# Varying a two-helix minibinder against N-alpha-acetyltransferase 30

The starting design was a 65-residue minibinder whose two helices lay across a helix and neighbouring loops of N-alpha-acetyltransferase 30 from Strongyloidoidea.

Target sequence: MAITEIDLSDRIKILSLDTKDGEEYKYISNFSENILIEVQNIVSKYLSEPYSIYTYRYFLIKWPELCIACMKGNKLIGAIVCKEEIIETGRKEGYIGMLAVEPNYRGQGIGSKLVEKAIEKMRDNGCDEVTLETEVTNEGALALYTRFGFIKLQKLFRYYLNGVDAFRLKLFLTNPLKSGN

Starting binder sequence: GLSSEELMELMKIIMKIHDKSMEILDKALRENPENKDEILKQFDKAMNAYQRAMAEVREQLNALR

Predicted complex (target, then binder):
């Protein structure tokens, strides 16, 4: 079987350039398949249940602007992978499927910046809310999302294969009680 | 009903089937880029089926709490 490579390279978008202590950090969306492989390496190291690379590629193909990476030079420092869909209520829901930052770079606002940029794009696309699940034991993620205004809607018993419960968090971008707005 | 251990094993099976389905669809997309929109609809169906199956198992797990 012949292998046909899909060229995604013309889709890369530079969202911002941040400088800290003389070091430049680049935030990009629509990232390449080469970066996707690095994303998989980070997520399999830090997430309880990472998706397969095939699922991340599906996200990247369908929602490239919601897949955002933080780069230091050629090194992947962190990534966020999201989707958005109209749900059964008629509202448009953003979903954060993955957020990971290299441990040595945590505490520098990189995760917050990735979330901020994803939410900004979801809001621009007309999302009414954003949803995610995270381990009840992940204090750093809970603190980060709470700061953005996410609330805990549910505790999900043994959501992860390692037996850890999850919180389902939701951020309302529009008032769920108002029609037409 | 199924025990907690059996439900966790069922979750592993569902995830394995889902991963294989996504692999097959990814290969189809790479080999048939002209059918991108139709294949992406099948990705959507696979994700929805996975989410429904996992939600059902997780509901049974929650009932054992």

All structures, and the effect of every change, were computed predictions rather than measurements.

At one end, binder Ser4, Met8, Met11, Lys12 and Met15 of the first helix, together with Arg58 of the second and the terminal Arg65, surrounded the target loop from Phe157 to Leu161. At the other, binder Met22, Glu23, Asp26, Leu40, Phe43, Asp44 and Met47 covered the target's helical stretch from Tyr54 to Lys62.

## Candidate 1

With phenylalanine in place of Leu40 and valine in place of Arg58, the complex was predicted to form far less readily. Binder Leu40 had rested on target Ile61, while Arg58 had hydrogen-bonded to the backbone of target Tyr159, something a valine side chain cannot do. The variant could not be placed reliably, leaving the cause uncertain, and the start remained the running best.

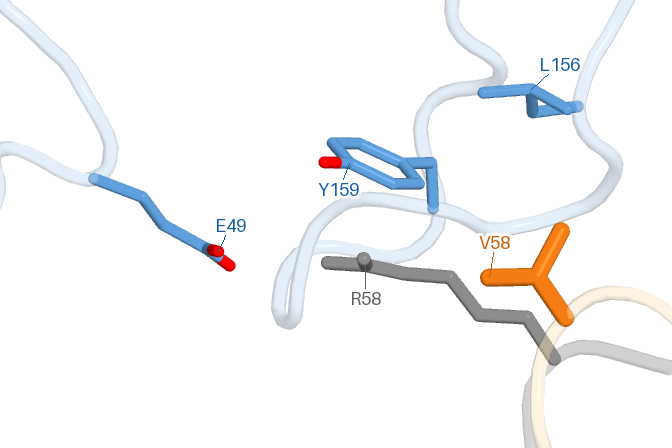
Valine (orange) in place of Arg58 (gray), with target Glu49, Leu156 and Tyr159 (blue). In every panel, a dashed line is a polar contact in that particular model; the discussion ignores those that don't recur across predictions.

## Candidate 2

Carrying aspartate in place of Ser4 and glycine in place of Met11, the binder was about unchanged in predicted binding. Asp4 replaced a hydrogen bond to target Arg158 with a salt bridge, while Gly11 gave up most contact with target Leu161. A gain may have offset a loss, and neither change was kept.

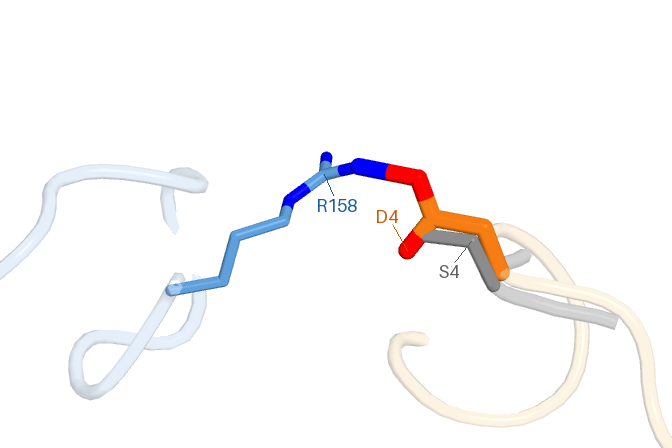
Aspartate in place of Ser4, with target Arg158.

## Candidate 3

Asparagine in place of Arg58 was roughly neutral for computed affinity and was set aside. The shorter side chain still lay against target Tyr159 but lost the hydrogen bond to its backbone. That bond seemed dispensable, although new contacts elsewhere, including a salt bridge from binder Arg30 to target Glu33, may have compensated.

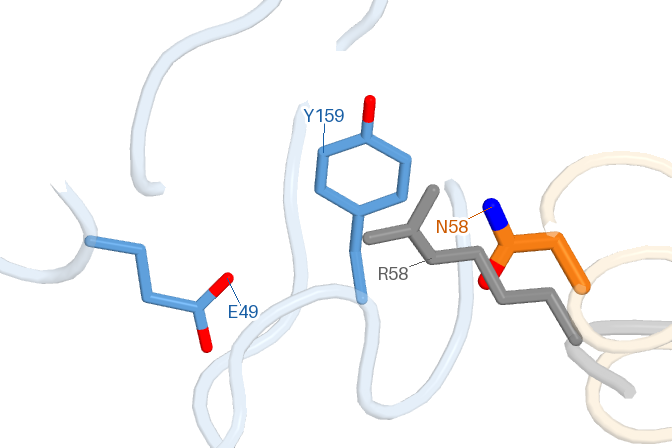
Asparagine in place of Arg58, with target Glu49 and Tyr159.

## Candidate 4

The variant with tyrosine in place of Phe43 and glutamine in place of Leu61 was expected to bind on par with the running best. Either ring at binder position 43 met target Tyr58. Gln61 made fuller contact with target Phe157 and Arg158 than leucine had, but the pair brought no net benefit and was dropped.

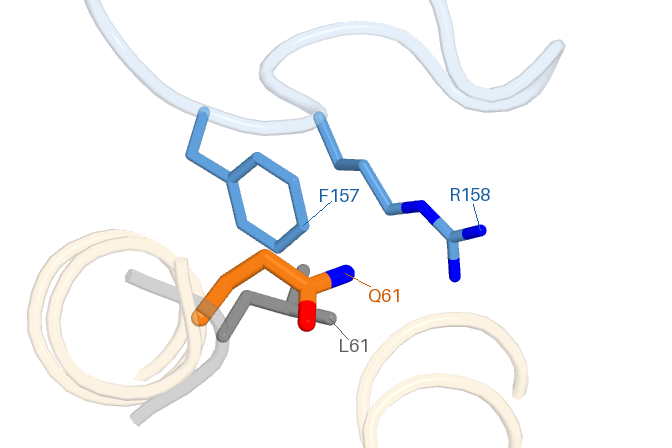
Glutamine in place of Leu61, with target Phe157 and Arg158.

## Candidate 5

Versus the running best, the design with phenylalanine in place of Met47 was predicted to bind better. From the middle of the second helix, methionine had reached only target Tyr58, whereas the ring also reached Tyr51, Thr55, Phe59 and Lys83. A broad, rigid side chain probably filled this largely aromatic pocket more completely. Binder His18 also gained a hydrogen bond to target Thr55, and Phe47 was carried forward.

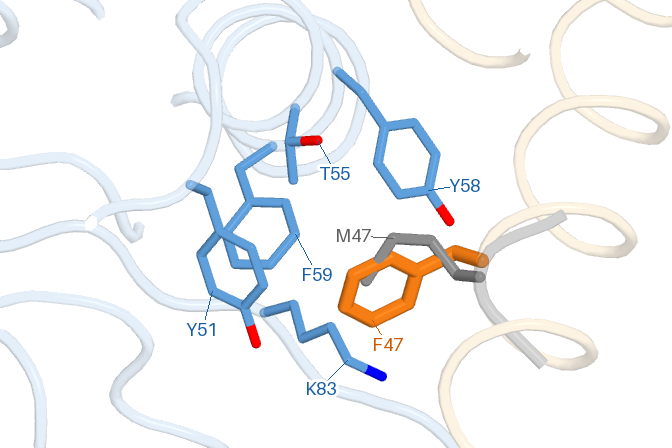
Phenylalanine in place of Met47, with target Tyr51, Thr55, Tyr58, Phe59 and Lys83.

## Candidate 6

With lysine in place of Met11 and asparagine in place of Arg58, the modelled complex formed more readily. Lys11 retained contact with target Leu161 and added hydrogen bonds to the backbone of Arg158 and Tyr159. Asn58 stayed against target Tyr159 but lost arginine's hydrogen bonds to it and a salt bridge to target Glu49. Because Asn58 alone had been neutral in an earlier background, the likelier contributor was lysine, whose amino group suits exposed backbone carbonyls. Both changes entered the running best.

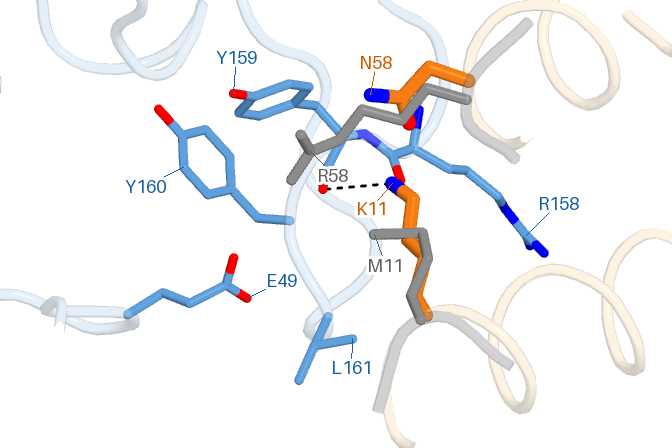
Lysine in place of Met11 and asparagine in place of Arg58, with target Glu49 and Arg158 through Leu161.

## Candidate 7

Carrying asparagine in place of Glu23 and leucine in place of Asn58, the binder was greatly impaired in predicted binding and was discarded. The two positions still touched target Tyr54 and Tyr159, respectively. Binder Lys11 lost its hydrogen bond to the backbone of target Arg158, but the contacts did not fully explain so large a drop.

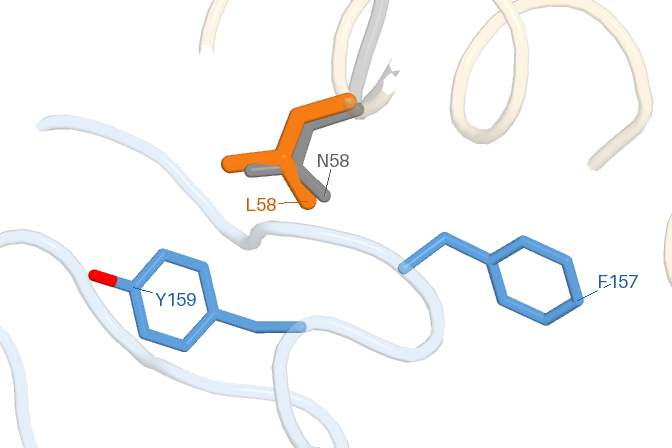
Leucine in place of Asn58, with target Phe157 and Tyr159.

## Candidate 8

Threonine in place of Ser4 and glutamate in place of Leu40 reduced computed affinity. Thr4 touched target Arg158 without serine's hydrogen bond, Glu40 only grazed target Ile61, and binder Lys11 lost contact with target Leu161. A carboxylate is plausibly a poor partner for isoleucine, though its effect was not isolated. Neither change was kept.

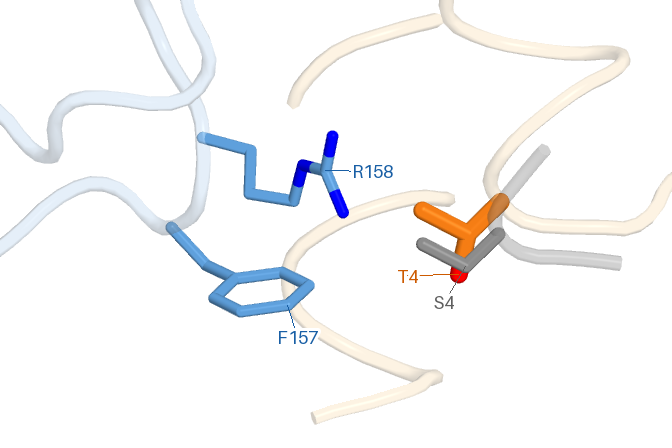
Threonine in place of Ser4, with target Phe157 and Arg158.

## Candidate 9

The variant with glutamate in place of both Lys11 and Asp26 was expected to bind far more weakly than the running best, which stood. No dependable arrangement of the complex emerged. Glutamate cannot donate lysine's hydrogen bonds to the target backbone, and a longer acid at binder position 26 might have fitted less well beside target Tyr54 and Arg57.

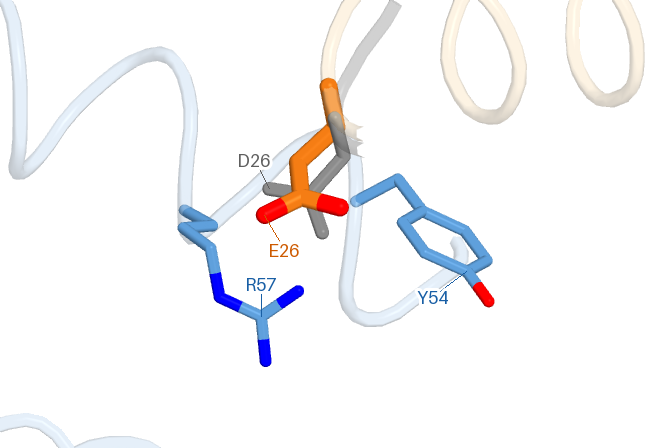
Glutamate in place of Asp26, with target Tyr54 and Arg57.

## Candidate 10

Versus the running best, the design with proline in place of Met8 and valine in place of Lys36 was predicted to bind far worse. Met8 had nestled against target Arg158 and Leu161, while Lys36 had hardly reached target Ile61. Proline may have disrupted the first helix, but the variant's placement was too uncertain to tell. Both changes were dropped.

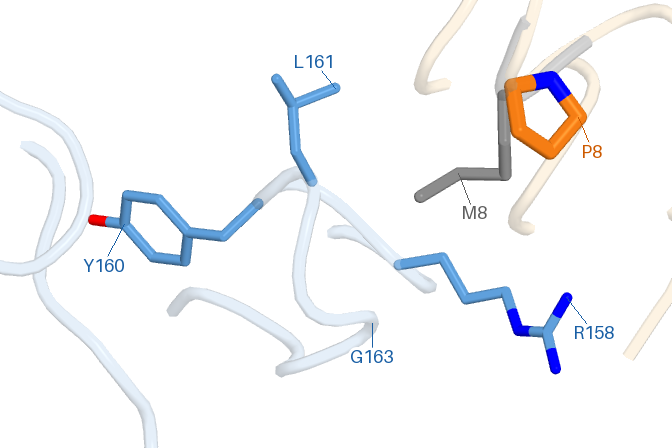
Proline in place of Met8, laid onto the earlier design's pose, with target Arg158, Tyr160, Leu161 and Gly163.

## Candidate 11

With phenylalanine in place of Ser4 and glutamine in place of Phe47, the complex was predicted to form less readily. Gln47 reached only target Tyr58, abandoning the rest of the pocket, and Phe4 leaned on target Arg158 without a hydrogen bond. Binder Met8 and Lys11 also lost their contacts with that arginine. Either site could have been responsible, and neither change was retained.

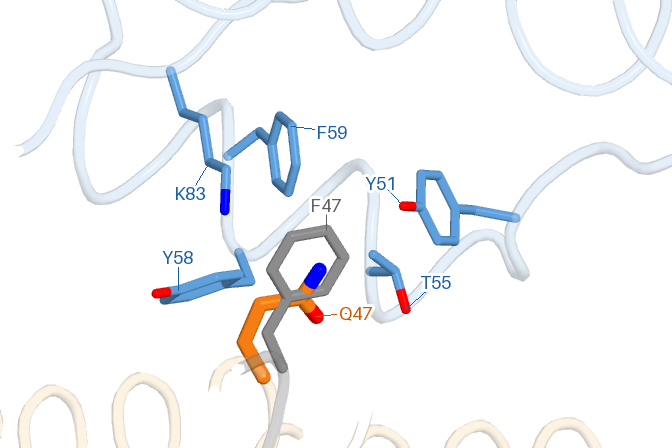
Glutamine in place of Phe47, with target Tyr51, Thr55, Tyr58, Phe59 and Lys83.

## Candidate 12

Carrying leucine in place of His18 and tyrosine in place of Phe47, the binder was essentially unchanged in modelled binding. Histidine had only brushed target Thr55 in the running best, whereas Leu18 settled against target Tyr51. Tyr47 hydrogen-bonded to that tyrosine and held the pocket contacts except Thr55. Binder Lys11 and Met15 each lost some packing, so gains and losses may have balanced. The running best stood.

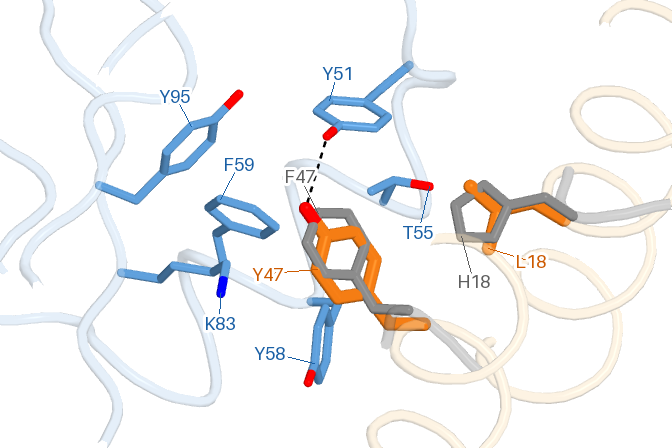
Tyrosine in place of Phe47 and leucine in place of His18, with target Tyr51, Thr55, Tyr58, Phe59, Lys83 and Tyr95.

## Candidate 13

Threonine in place of Lys11 and glutamate in place of Asp26 sharply reduced predicted affinity and were not kept. Thr11 touched target Leu161 but made neither backbone hydrogen bond, while Glu26 preserved the salt bridge to target Arg57. This pointed toward the loss of lysine, although both candidates that removed Lys11 also carried Glu26, so the effects could not be separated.

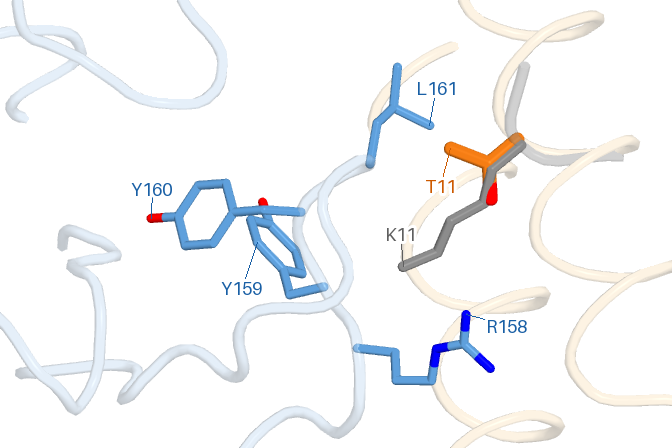
Threonine in place of Lys11, with target Arg158, Tyr159, Tyr160 and Leu161.

## Candidate 14

The variant with glutamine in place of His18 was expected to bind about as well as the running best and was not adopted. Both polar side chains merely skimmed target Thr55, suggesting that neither contributed much.

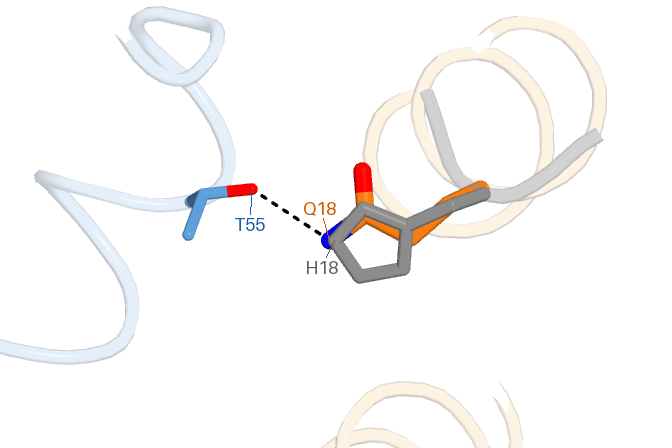
Glutamine in place of His18, with target Thr55.

## Candidate 15

Versus the running best, the design with leucine in place of His18 and methionine in place of Phe43 was predicted to bind better. Leu18 again met target Tyr51, and Met43 maintained contact with target Tyr58. Added nonpolar packing and methionine's flexibility may both have helped, but neither change was tested alone. Both were carried forward.

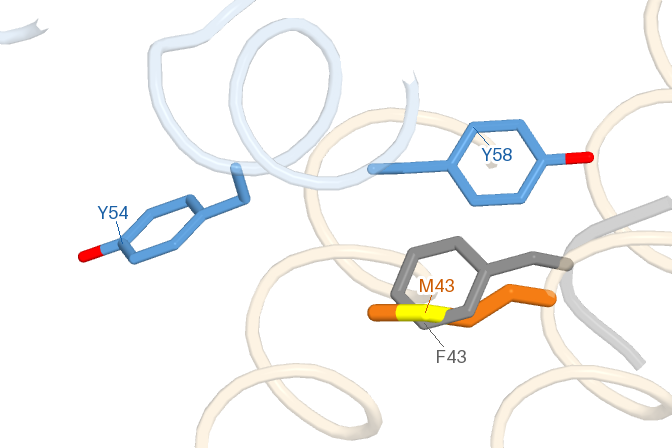
Methionine in place of Phe43, with target Tyr54 and Tyr58.

## Candidate 16

With isoleucine in place of Leu40, the modelled complex formed about as readily. Both isomers lay against target Ile61 and Lys62, suggesting that this site tolerated either branching pattern. Leucine stayed.

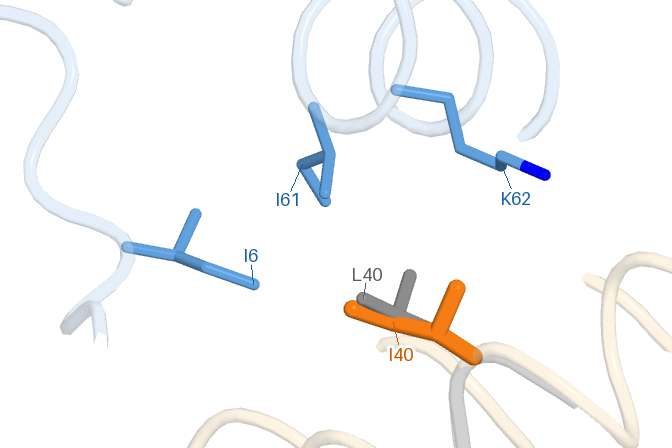
Isoleucine in place of Leu40, with target Ile6, Ile61 and Lys62.

## The overall best and what the target favors

Candidate 15 was the overall best, with far better predicted binding than the start. It carried Lys11, Leu18, Met43, Phe47 and Asn58.

Final binder sequence: GLSSEELMELKKIIMKILDKSMEILDKALRENPENKDEILKQMDKAFNAYQRAMAEVNEQLNALR

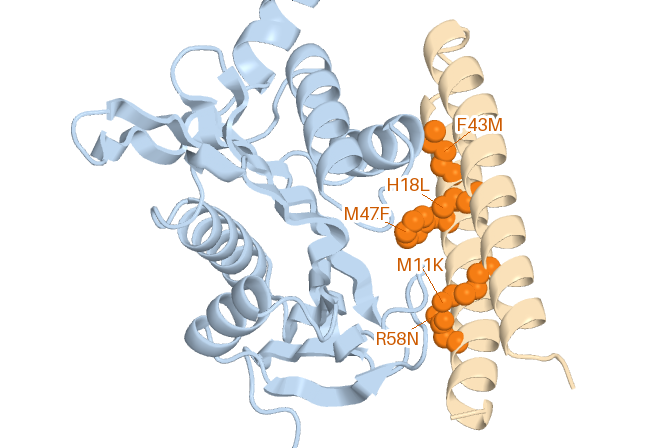
The whole final complex, with the target pale blue, the binder pale orange and side chains that differ from the start as orange spheres.

The predictions most clearly favored an aromatic ring at binder position 47, within the pocket of target Tyr51, Thr55, Tyr58, Phe59 and Lys83. Around it, they favored nonpolar side chains: Leu18 and Met43 together against target Tyr51 and Tyr58, and leucine or isoleucine at position 40 against target Ile61. Salt bridges from binder Asp26 and Asp44 to target Arg57 and Lys62 bordered this patch, though neither was tested in isolation.

At the target loop, the predictions favored a long hydrogen-bond donor, lysine, at binder position 11, reaching the backbone of Arg158 and Tyr159. Alongside it, binder Ser4 bonded to target Arg158, Met8 and Met15 covered target Leu161, and a small polar Asn58 sufficed against target Tyr159.

The disfavored changes all came in pairs, so each warning is tentative. The predictions argued against proline in the first helix, glutamate or phenylalanine at position 40, valine or leucine at position 58, shortening Glu23, replacing Lys11 while lengthening Asp26, and giving up the ring at position 47.